Minibinder variants against a Bacteroidota ATP-dependent zinc protease

The target was an ATP-dependent zinc protease from Bacteroidota, possibly a single domain of it. Its site combined an exposed strand edge flanked by lysines, a hydrophobic patch and a polar stretch bearing acidic side chains.

Target sequence: MPEKKNSLRLIGRREFVDFPLLDVFNVEAKIDTGAYTSSIHCSEIYIKTEDSKKTLYFVVFSDNKNHKMQRFEDFSLKAIKNSFGEVEERYIIRTLVKIGRKKIWSTISLSDRASMRYDVLIGRKLLKAKFIIDVNQTHTGGKKISRKVLKQIQIK

Starting binder, 63 residues: DEEIDLENMKVPKNLSPTAKKYYKAIRRNGDEDYLAIFLYQARSGYSDRMIDYAYEKLKRRHQ

Predicted starting complex, target first:
Amino acid sequence: MPEKKNSLRLIGRREFVDFPLLDVFNVEAKIDTGAYTSSIHCSEIYIKTEDSKKTLYFVVFSDNKNHKMQRFEDFSLKAIKNSFGEVEERYIIRTLVKIGRKKIWSTISLSDRASMRYDVLIGRKLLKAKFIIDVNQTHTGGKKISRKVLKQIQIK
Amino acid sequence: DEEIDLENMKVPKNLSPTAKKYYKAIRRNGDEDYLAIFLYQARSGYSDRMIDYAYEKLKRRHQ
Repeated sequence: MPEKKNSLRLIGRREFVDFPLLDVFNVEAKIDTGAYTSSIHCSEIYIKTEDSKKTLYFVVFSDNKNHKMQRFEDFSLKAIKNSFGEVEERYIIRTLVKIGRKKIWSTISLSDRASMRYDVLIGRKLLKAKFIIDVNQTHTGGKKISRKVLKQIQIK
Repeated sequence: DEEIDLENMKVPKNLSPTAKKYYKAIRRNGDEDYLAIFLYQARSGYSDRMIDYAYEKLKRRHQ
């Protein structure tokens, strides 16, 4: 417990991330401290009901490349009202996210916002207790942080 | 969200026959990512269906 708590890694404002269970690798993600839940851009999101079972289907859109139809039986749906009072439903999955050496079992929301700059936004829920962010850097791959600096940060 | 730490993760003792089959296959192939997921799901009490899903991802050429 003590040694693993001291394994904070330094990342930048953008990082390459992997989603091994989705067969998506080396995707540039925005490290988005303004968001709680991470999101991934999907172009085709729908439910198919067979034998009274609901299955979530979606296509992950990554690096301008083709589409990998994904199939999830374990998902949740949240109804969220936007600022205009309209109900907006969002599908939530759990999957593995890899940033540098860290493998994180994460909650990911599915977004169909095609006009965003980044297909992947990494939120605070994933980042908490695992990373320190230096907005002056990008693509660090999760640098080690010196013990001197770690002690200074943790004293606060 | 939980970081998976393979070095300190215990192998569950009470694996189903299906889960034992997958554990042996994953270890034989040496795929660290799928081993991490399998051990996490086995520890978390996920169903055999969810473990089957993880194993099907292993069988694809993306490894």

All structures and binding effects described here, however plausible, were computed and not measured. Residues belong to the binder unless assigned to the target.

Initially, the binder's N-terminal loop paired with the target strand around Trp105. Helix 2 covered target Leu96 and Trp105, while helix 3 reached target Leu21, Glu73 and Asp74. Each variant was made from and compared with the baseline, the best design up to that point.

1. The predicted verdict on p.Glu3Lys with p.Ile4Glu was reduced binding. Glu3 had formed a salt bridge with target Lys102, and Ile4 had paired with the backbone of target Lys103. The variant could not be placed reliably, so repulsion between Lys3 and the target lysines remained only a possible explanation.

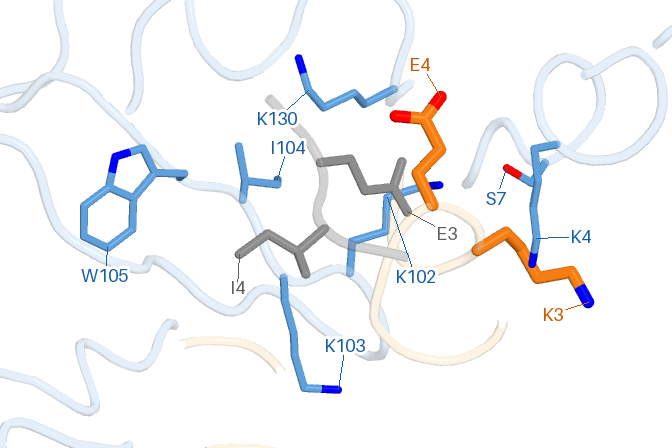
Mutations p.Glu3Lys and p.Ile4Glu are overlaid on the earlier pose near target Lys102 and Lys103, with old side chains gray, new ones orange and target residues blue. The close-ups each come from a single predicted structure, whose polar contacts are dashed; some don't hold up in repeat predictions, and the text doesn't count them.

2. The p.Tyr34Leu and p.Met50Asn variant was predicted to gain considerable affinity. Neither residue at position 34 touched the target consistently. Met50 had rested against target Asp74, whereas Asn50 hydrogen-bonded to target Glu73, and Arg49 gained a salt bridge to target Asp51. A better fit along this acidic stretch probably helped, although neither mutation was isolated. Both entered the baseline.

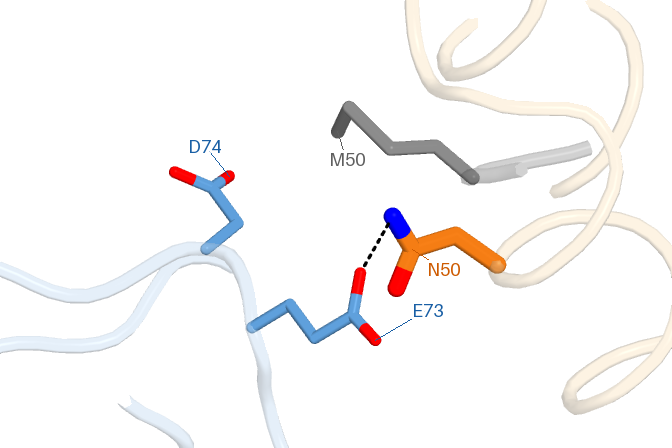
Mutation p.Met50Asn is shown beside target Glu73 and Asp74.

3. Under p.Glu2Arg and p.Lys57Val, modelled affinity moved sharply downward. Arg2 kept the backbone pairing with target Trp105. Val57 still touched target Leu21 but lacked the lysine's hydrogen bonds to that residue's backbone and to target Gln70. Either those losses or the charge reversal near a lysine-rich surface could have been responsible.

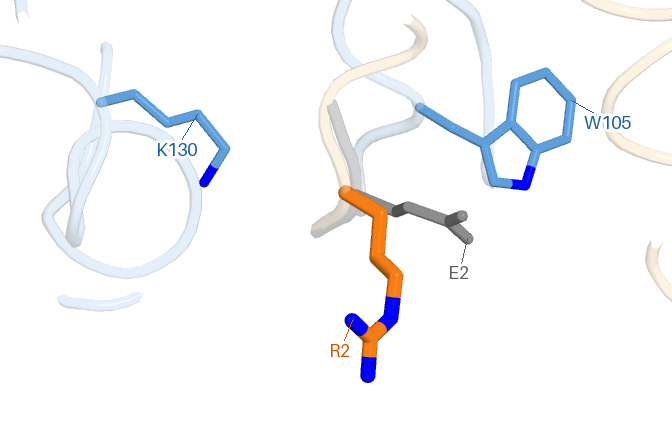
Mutation p.Glu2Arg is shown with target Trp105 and Lys130.

4. For p.Asp1Tyr with p.Ile4Leu, the computed verdict was greatly reduced binding. Asp1 had hydrogen-bonded to target Thr107 and the backbone of target Leu126, while Tyr1 leaned on target Arg94. The pose shifted, moving position 4's backbone pairing from target Lys103 to Trp105 and bringing Glu3 to target Thr107. The loop had apparently slipped along the strand.

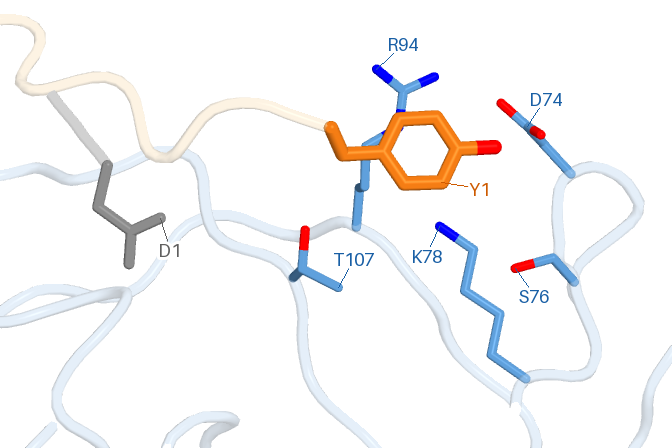
Mutation p.Asp1Tyr appears near target Arg94 and Thr107, with the old binder overlaid on the new pose.

5. The p.Ile37Arg and p.Tyr40Phe variant was expected to lose much of its affinity. Ile37 had covered target Leu96 and Trp105, with Tyr40 also against that tryptophan. No dependable pose emerged. Placing a charge on this hydrophobic patch was a likely penalty, though losing the tyrosine hydroxyl may also have mattered.

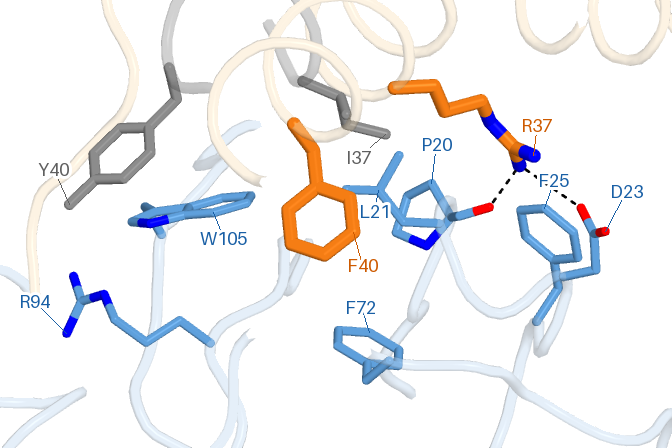
Mutations p.Ile37Arg and p.Tyr40Phe are shown with target Leu21, Arg94 and Trp105.

6. With p.Glu2Tyr and p.Ser47His, predicted affinity fell steeply. Tyr2 preserved the backbone bond to target Trp105. Ser47 had only grazed target Glu73, and His47 found no lasting partner. Elsewhere, Ile4 lost its packing against target Trp105 and Tyr46 against target Asp74, but contacts at the mutated positions explained little.

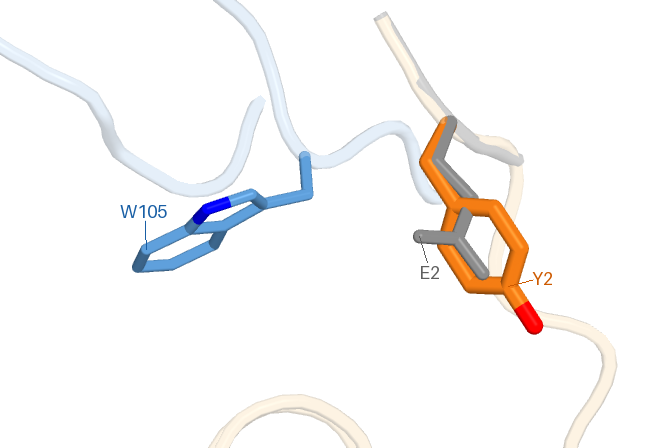
Mutation p.Glu2Tyr is shown beside target Trp105.

7. The verdict on p.Glu2Lys with p.Arg61Glu was much weaker predicted binding. Glu2 had paired with the backbone of target Trp105, and Arg61, late in helix 3, had lain against target Phe25. The variant's placement was uncertain, and either charge reversal could have contributed.

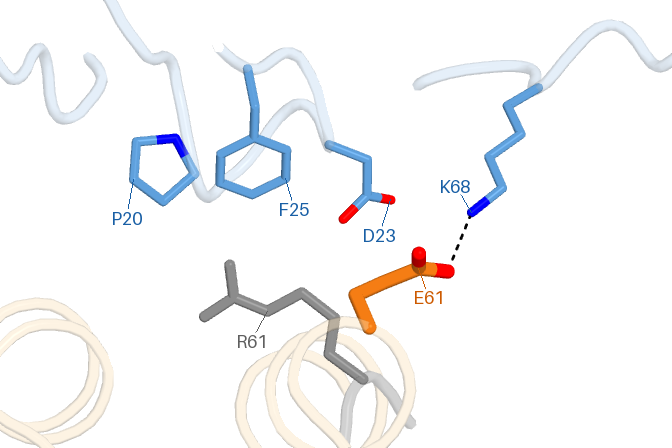
Mutation p.Arg61Glu is shown with target Asp23 and Phe25.

8. The p.Asp1Asn and p.Arg61Trp variant lost substantial modelled affinity and had no reliable pose. Asparagine kept the size of Asp1 but removed a charge that may have strengthened its hydrogen bonds to target Thr107 and Leu126. Alternatively, tryptophan may have fitted poorly where Arg61 had met target Phe25.

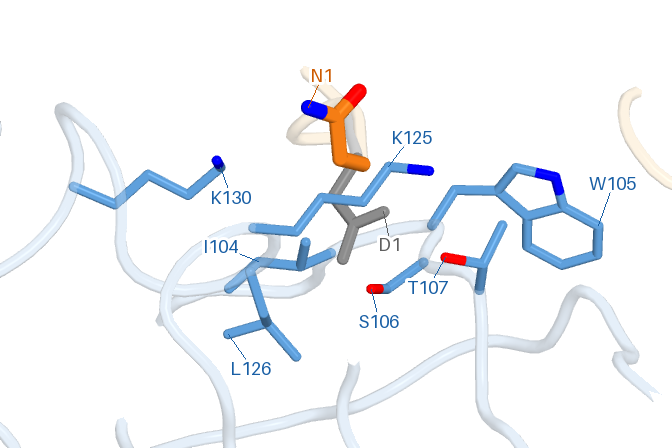
Mutation p.Asp1Asn is shown with target Thr107, Lys125 and Leu126.

9. Under p.Ile4Gln and p.Tyr46His, computed affinity dropped far below the baseline. Ile4 had packed against target Lys103 and Trp105, whereas Gln4 made only a backbone pairing with the latter. His46 lacked the tyrosine's contacts with target Asp74, and the shifted pose detached Asp1 from target Thr107. Isoleucine's packing may have helped keep the loop aligned.

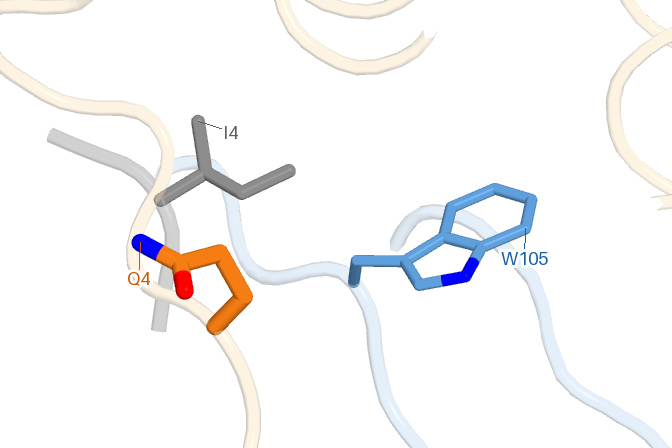
Mutation p.Ile4Gln appears beside target Trp105, with the old binder overlaid on the new pose.

10. The predicted verdict on p.Lys10Glu with p.Asn50Tyr was essentially unchanged binding. Loop position 10 had no persistent target contact in either form. Tyr50 traded the hydrogen bond to target Glu73 for packing against target Glu73 and Asp74, which perhaps compensated. Neither mutation was carried forward.

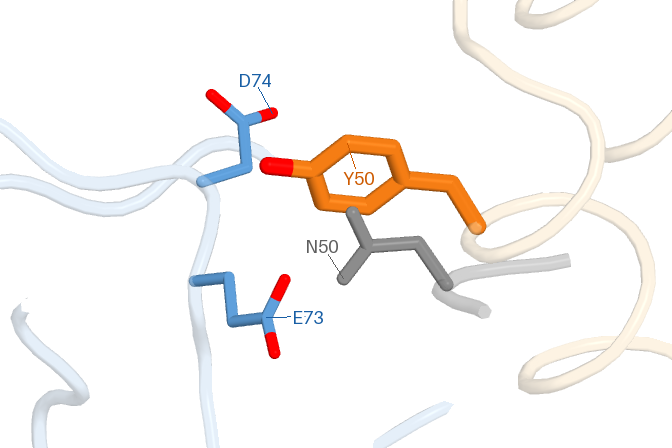
Mutation p.Asn50Tyr is shown beside target Glu73 and Asp74.

11. The p.Asp1Gly and p.Ile37Met variant was predicted to lose a great deal of affinity. Glycine removed the side chain that had nestled by target Thr107 and Leu126, and flexible methionine replaced a branched residue against target Leu96 and Trp105. Either could have loosened the interface, but no trustworthy pose showed how.

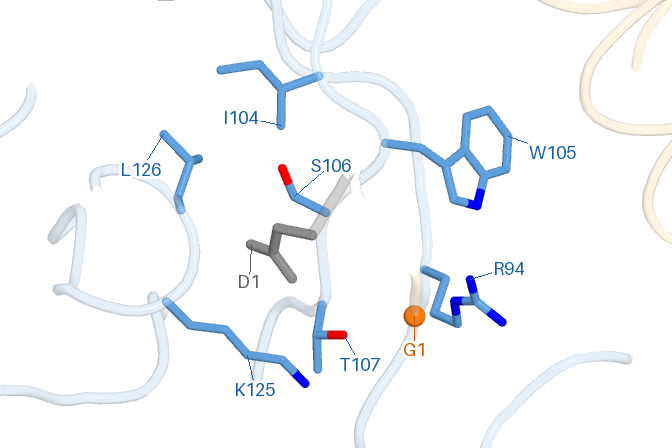
Mutation p.Asp1Gly is overlaid on the earlier pose near target Thr107 and Leu126.

12. With p.Glu2Trp and p.Tyr53Trp, expected affinity moved strongly downward. Trp2 retained the backbone bond to target Trp105. In helix 3, Tyr53 had rested on target Arg71, whereas Trp53 met target Leu21. The redirected ring or the lost charge at position 2 may have been costly.

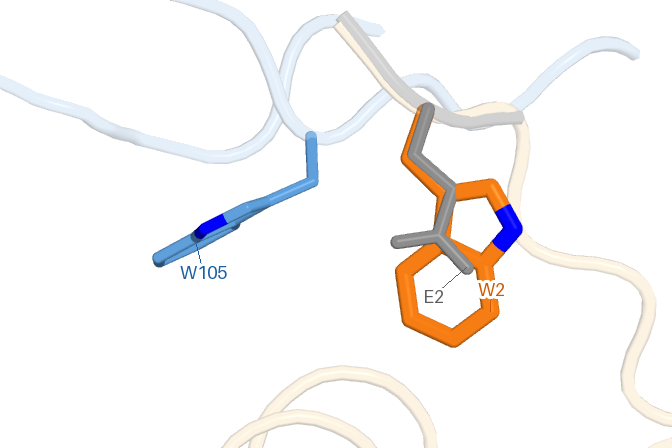
Mutation p.Glu2Trp is shown beside target Trp105.

13. For p.Asp1Leu with p.Ser47Tyr, the computed verdict was reduced binding. Leu1 gave up the aspartate's hydrogen bonds and merely brushed target Arg94, while Tyr47 made no stable contact. The pose shifted and Glu3 left target Lys102 for target Ser106 and Thr107, suggesting that the vacated spot favored a carboxylate.

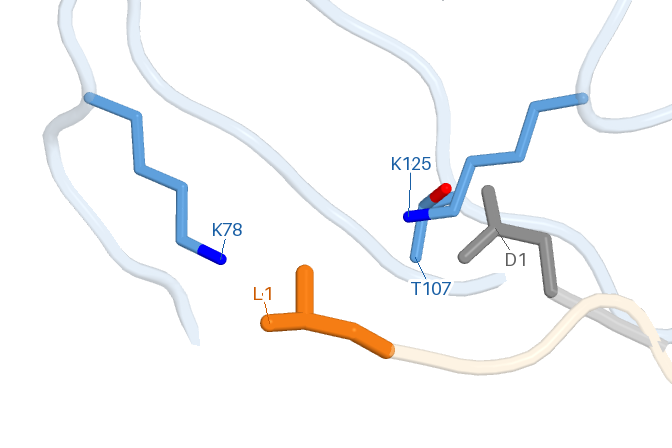
Mutation p.Asp1Leu appears with target Thr107 and Lys125, with the old binder overlaid on the new pose.

14. The p.Asp1Gln and p.Tyr53Gln variant lost predicted affinity. Neither glutamine engaged the target steadily, so the Asp1 network and the packing of Tyr53 against target Arg71 both disappeared. The pose shifted again, parting Glu2 from target Trp105. Polarity alone seemed insufficient at one or both positions.

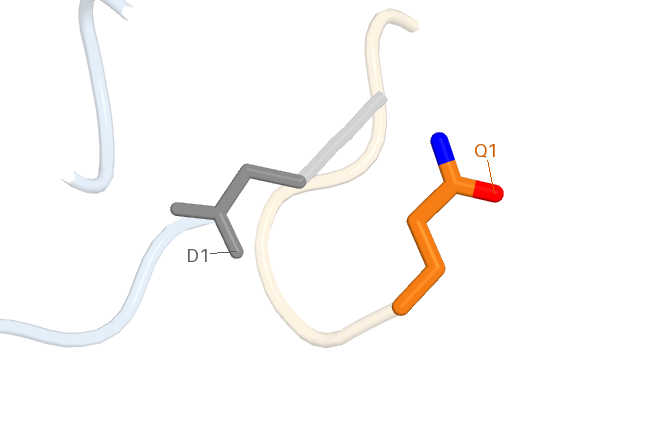
Mutation p.Asp1Gln appears with the old binder overlaid on the new pose and no target residue near enough to draw.

15. Under p.Leu34Tyr and p.Arg49Gly, modelled affinity moved sharply upward. The restored Tyr34 now packed against target Leu21. Arg49 had formed salt bridges with target Glu50, Asp51 and Glu73 but sat near the positive target Arg71, to which Gly49 instead hydrogen-bonded through its backbone. Ile4 gained packing against target Leu96 and Ile104, although Ile37 left target Trp105 and Arg61 left target Phe25. Shedding bulk and repulsion may have let the binder seat better, but Tyr34 could have shared the credit. Both mutations entered the baseline.

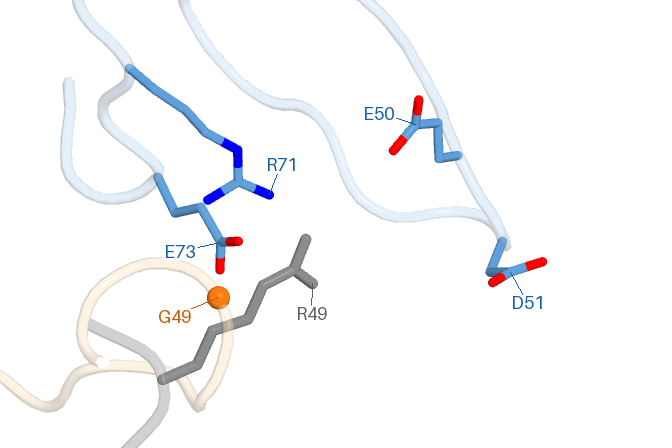
Mutation p.Arg49Gly is shown with target Glu50, Asp51, Arg71 and Glu73.

16. The predicted verdict on p.Ile4Phe with p.Gly49Lys was greatly reduced binding. The binder adopted a different pose, with Phe4 against target Arg94 and Trp105, away from the isoleucine's place by target Leu96 and Ile104. Lys49 lost the backbone bond to target Arg71. Either side chain may have been too large for the baseline arrangement.

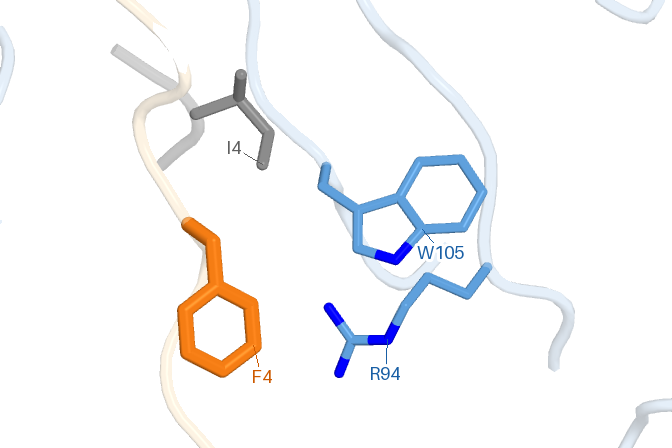
Mutation p.Ile4Phe appears near target Arg94 and Trp105, with the old binder overlaid on the new pose.

17. The p.Glu2Lys and p.Ile4Ala variant was expected to lose considerable affinity. In its altered pose, the backbone bond of position 2 moved from target Trp105 to Arg94, and that of position 4 from target Lys103 to Trp105. Alanine lacked the isoleucine's packing, and Lys2 may have been unwelcome on this basic surface.

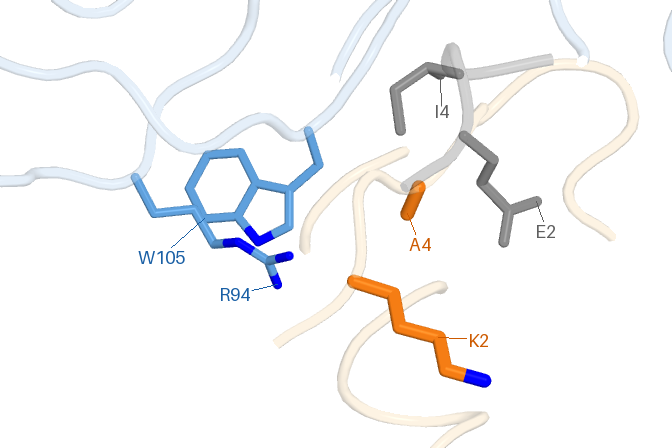
Mutations p.Glu2Lys and p.Ile4Ala appear near target Arg94 and Trp105, with the old binder overlaid on the new pose.

18. With p.Gly49Lys and p.Asn50Met, computed affinity fell steeply. Gly49 and Asn50 had hydrogen-bonded along target Arg71, Glu73 and Asp74. Longer side chains may have obstructed that close approach, though the variant yielded no credible pose to confirm it.

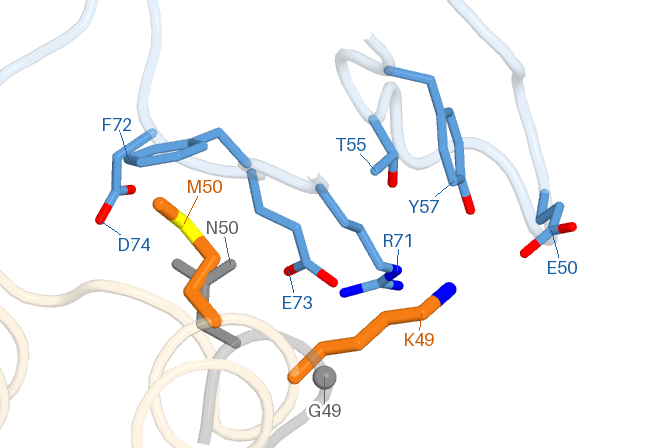
Mutations p.Gly49Lys and p.Asn50Met are overlaid on the earlier pose near target Arg71, Glu73 and Asp74.

Variant 15 was the best overall, with a confidently modelled interface and far stronger predicted binding than the start. Because position 34 had reverted to tyrosine, its only net mutations were p.Arg49Gly and p.Met50Asn.

Final sequence: DEEIDLENMKVPKNLSPTAKKYYKAIRRNGDEDYLAIFLYQARSGYSDGNIDYAYEKLKRRHQ

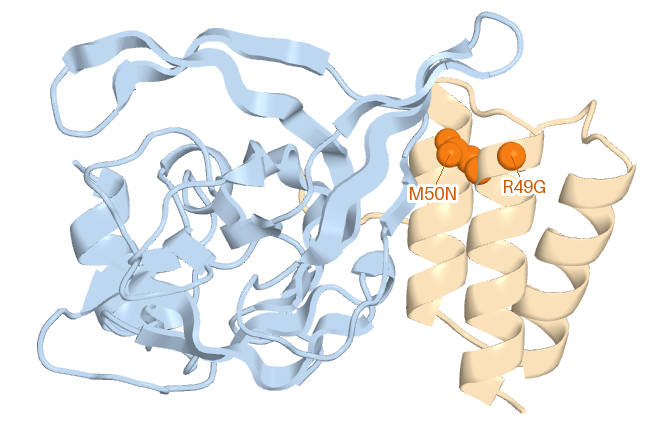
The whole final complex is shown with the target pale blue, the binder pale orange and side chains differing from the start as orange spheres.

The predictions favored an acidic N-terminal loop paired with the target strand, although paired mutations made each positional preference an inference. Asp1 hydrogen-bonded to target Thr107 and Leu126, Glu2 paired with target Trp105, Glu3 bridged to target Lys102, and Ile4 supplied branched hydrophobic packing. In helix 2, the favored design set Tyr34, Ile37 and Tyr40 over target Leu21, Leu96 and Trp105, with acidic Glu32 and Asp33 facing target lysines. In helix 3, it combined tiny Gly49 with polar Asn50, where tyrosine had also seemed tolerable, followed by aromatic Tyr53 on target Gln70 and Arg71 and basic Lys57 reaching target Asp23.

The predictions argued against replacing Asp1 or Glu2, reshaping Ile4, charging position 37, or putting a long basic side chain at position 49, even one that offered salt bridges.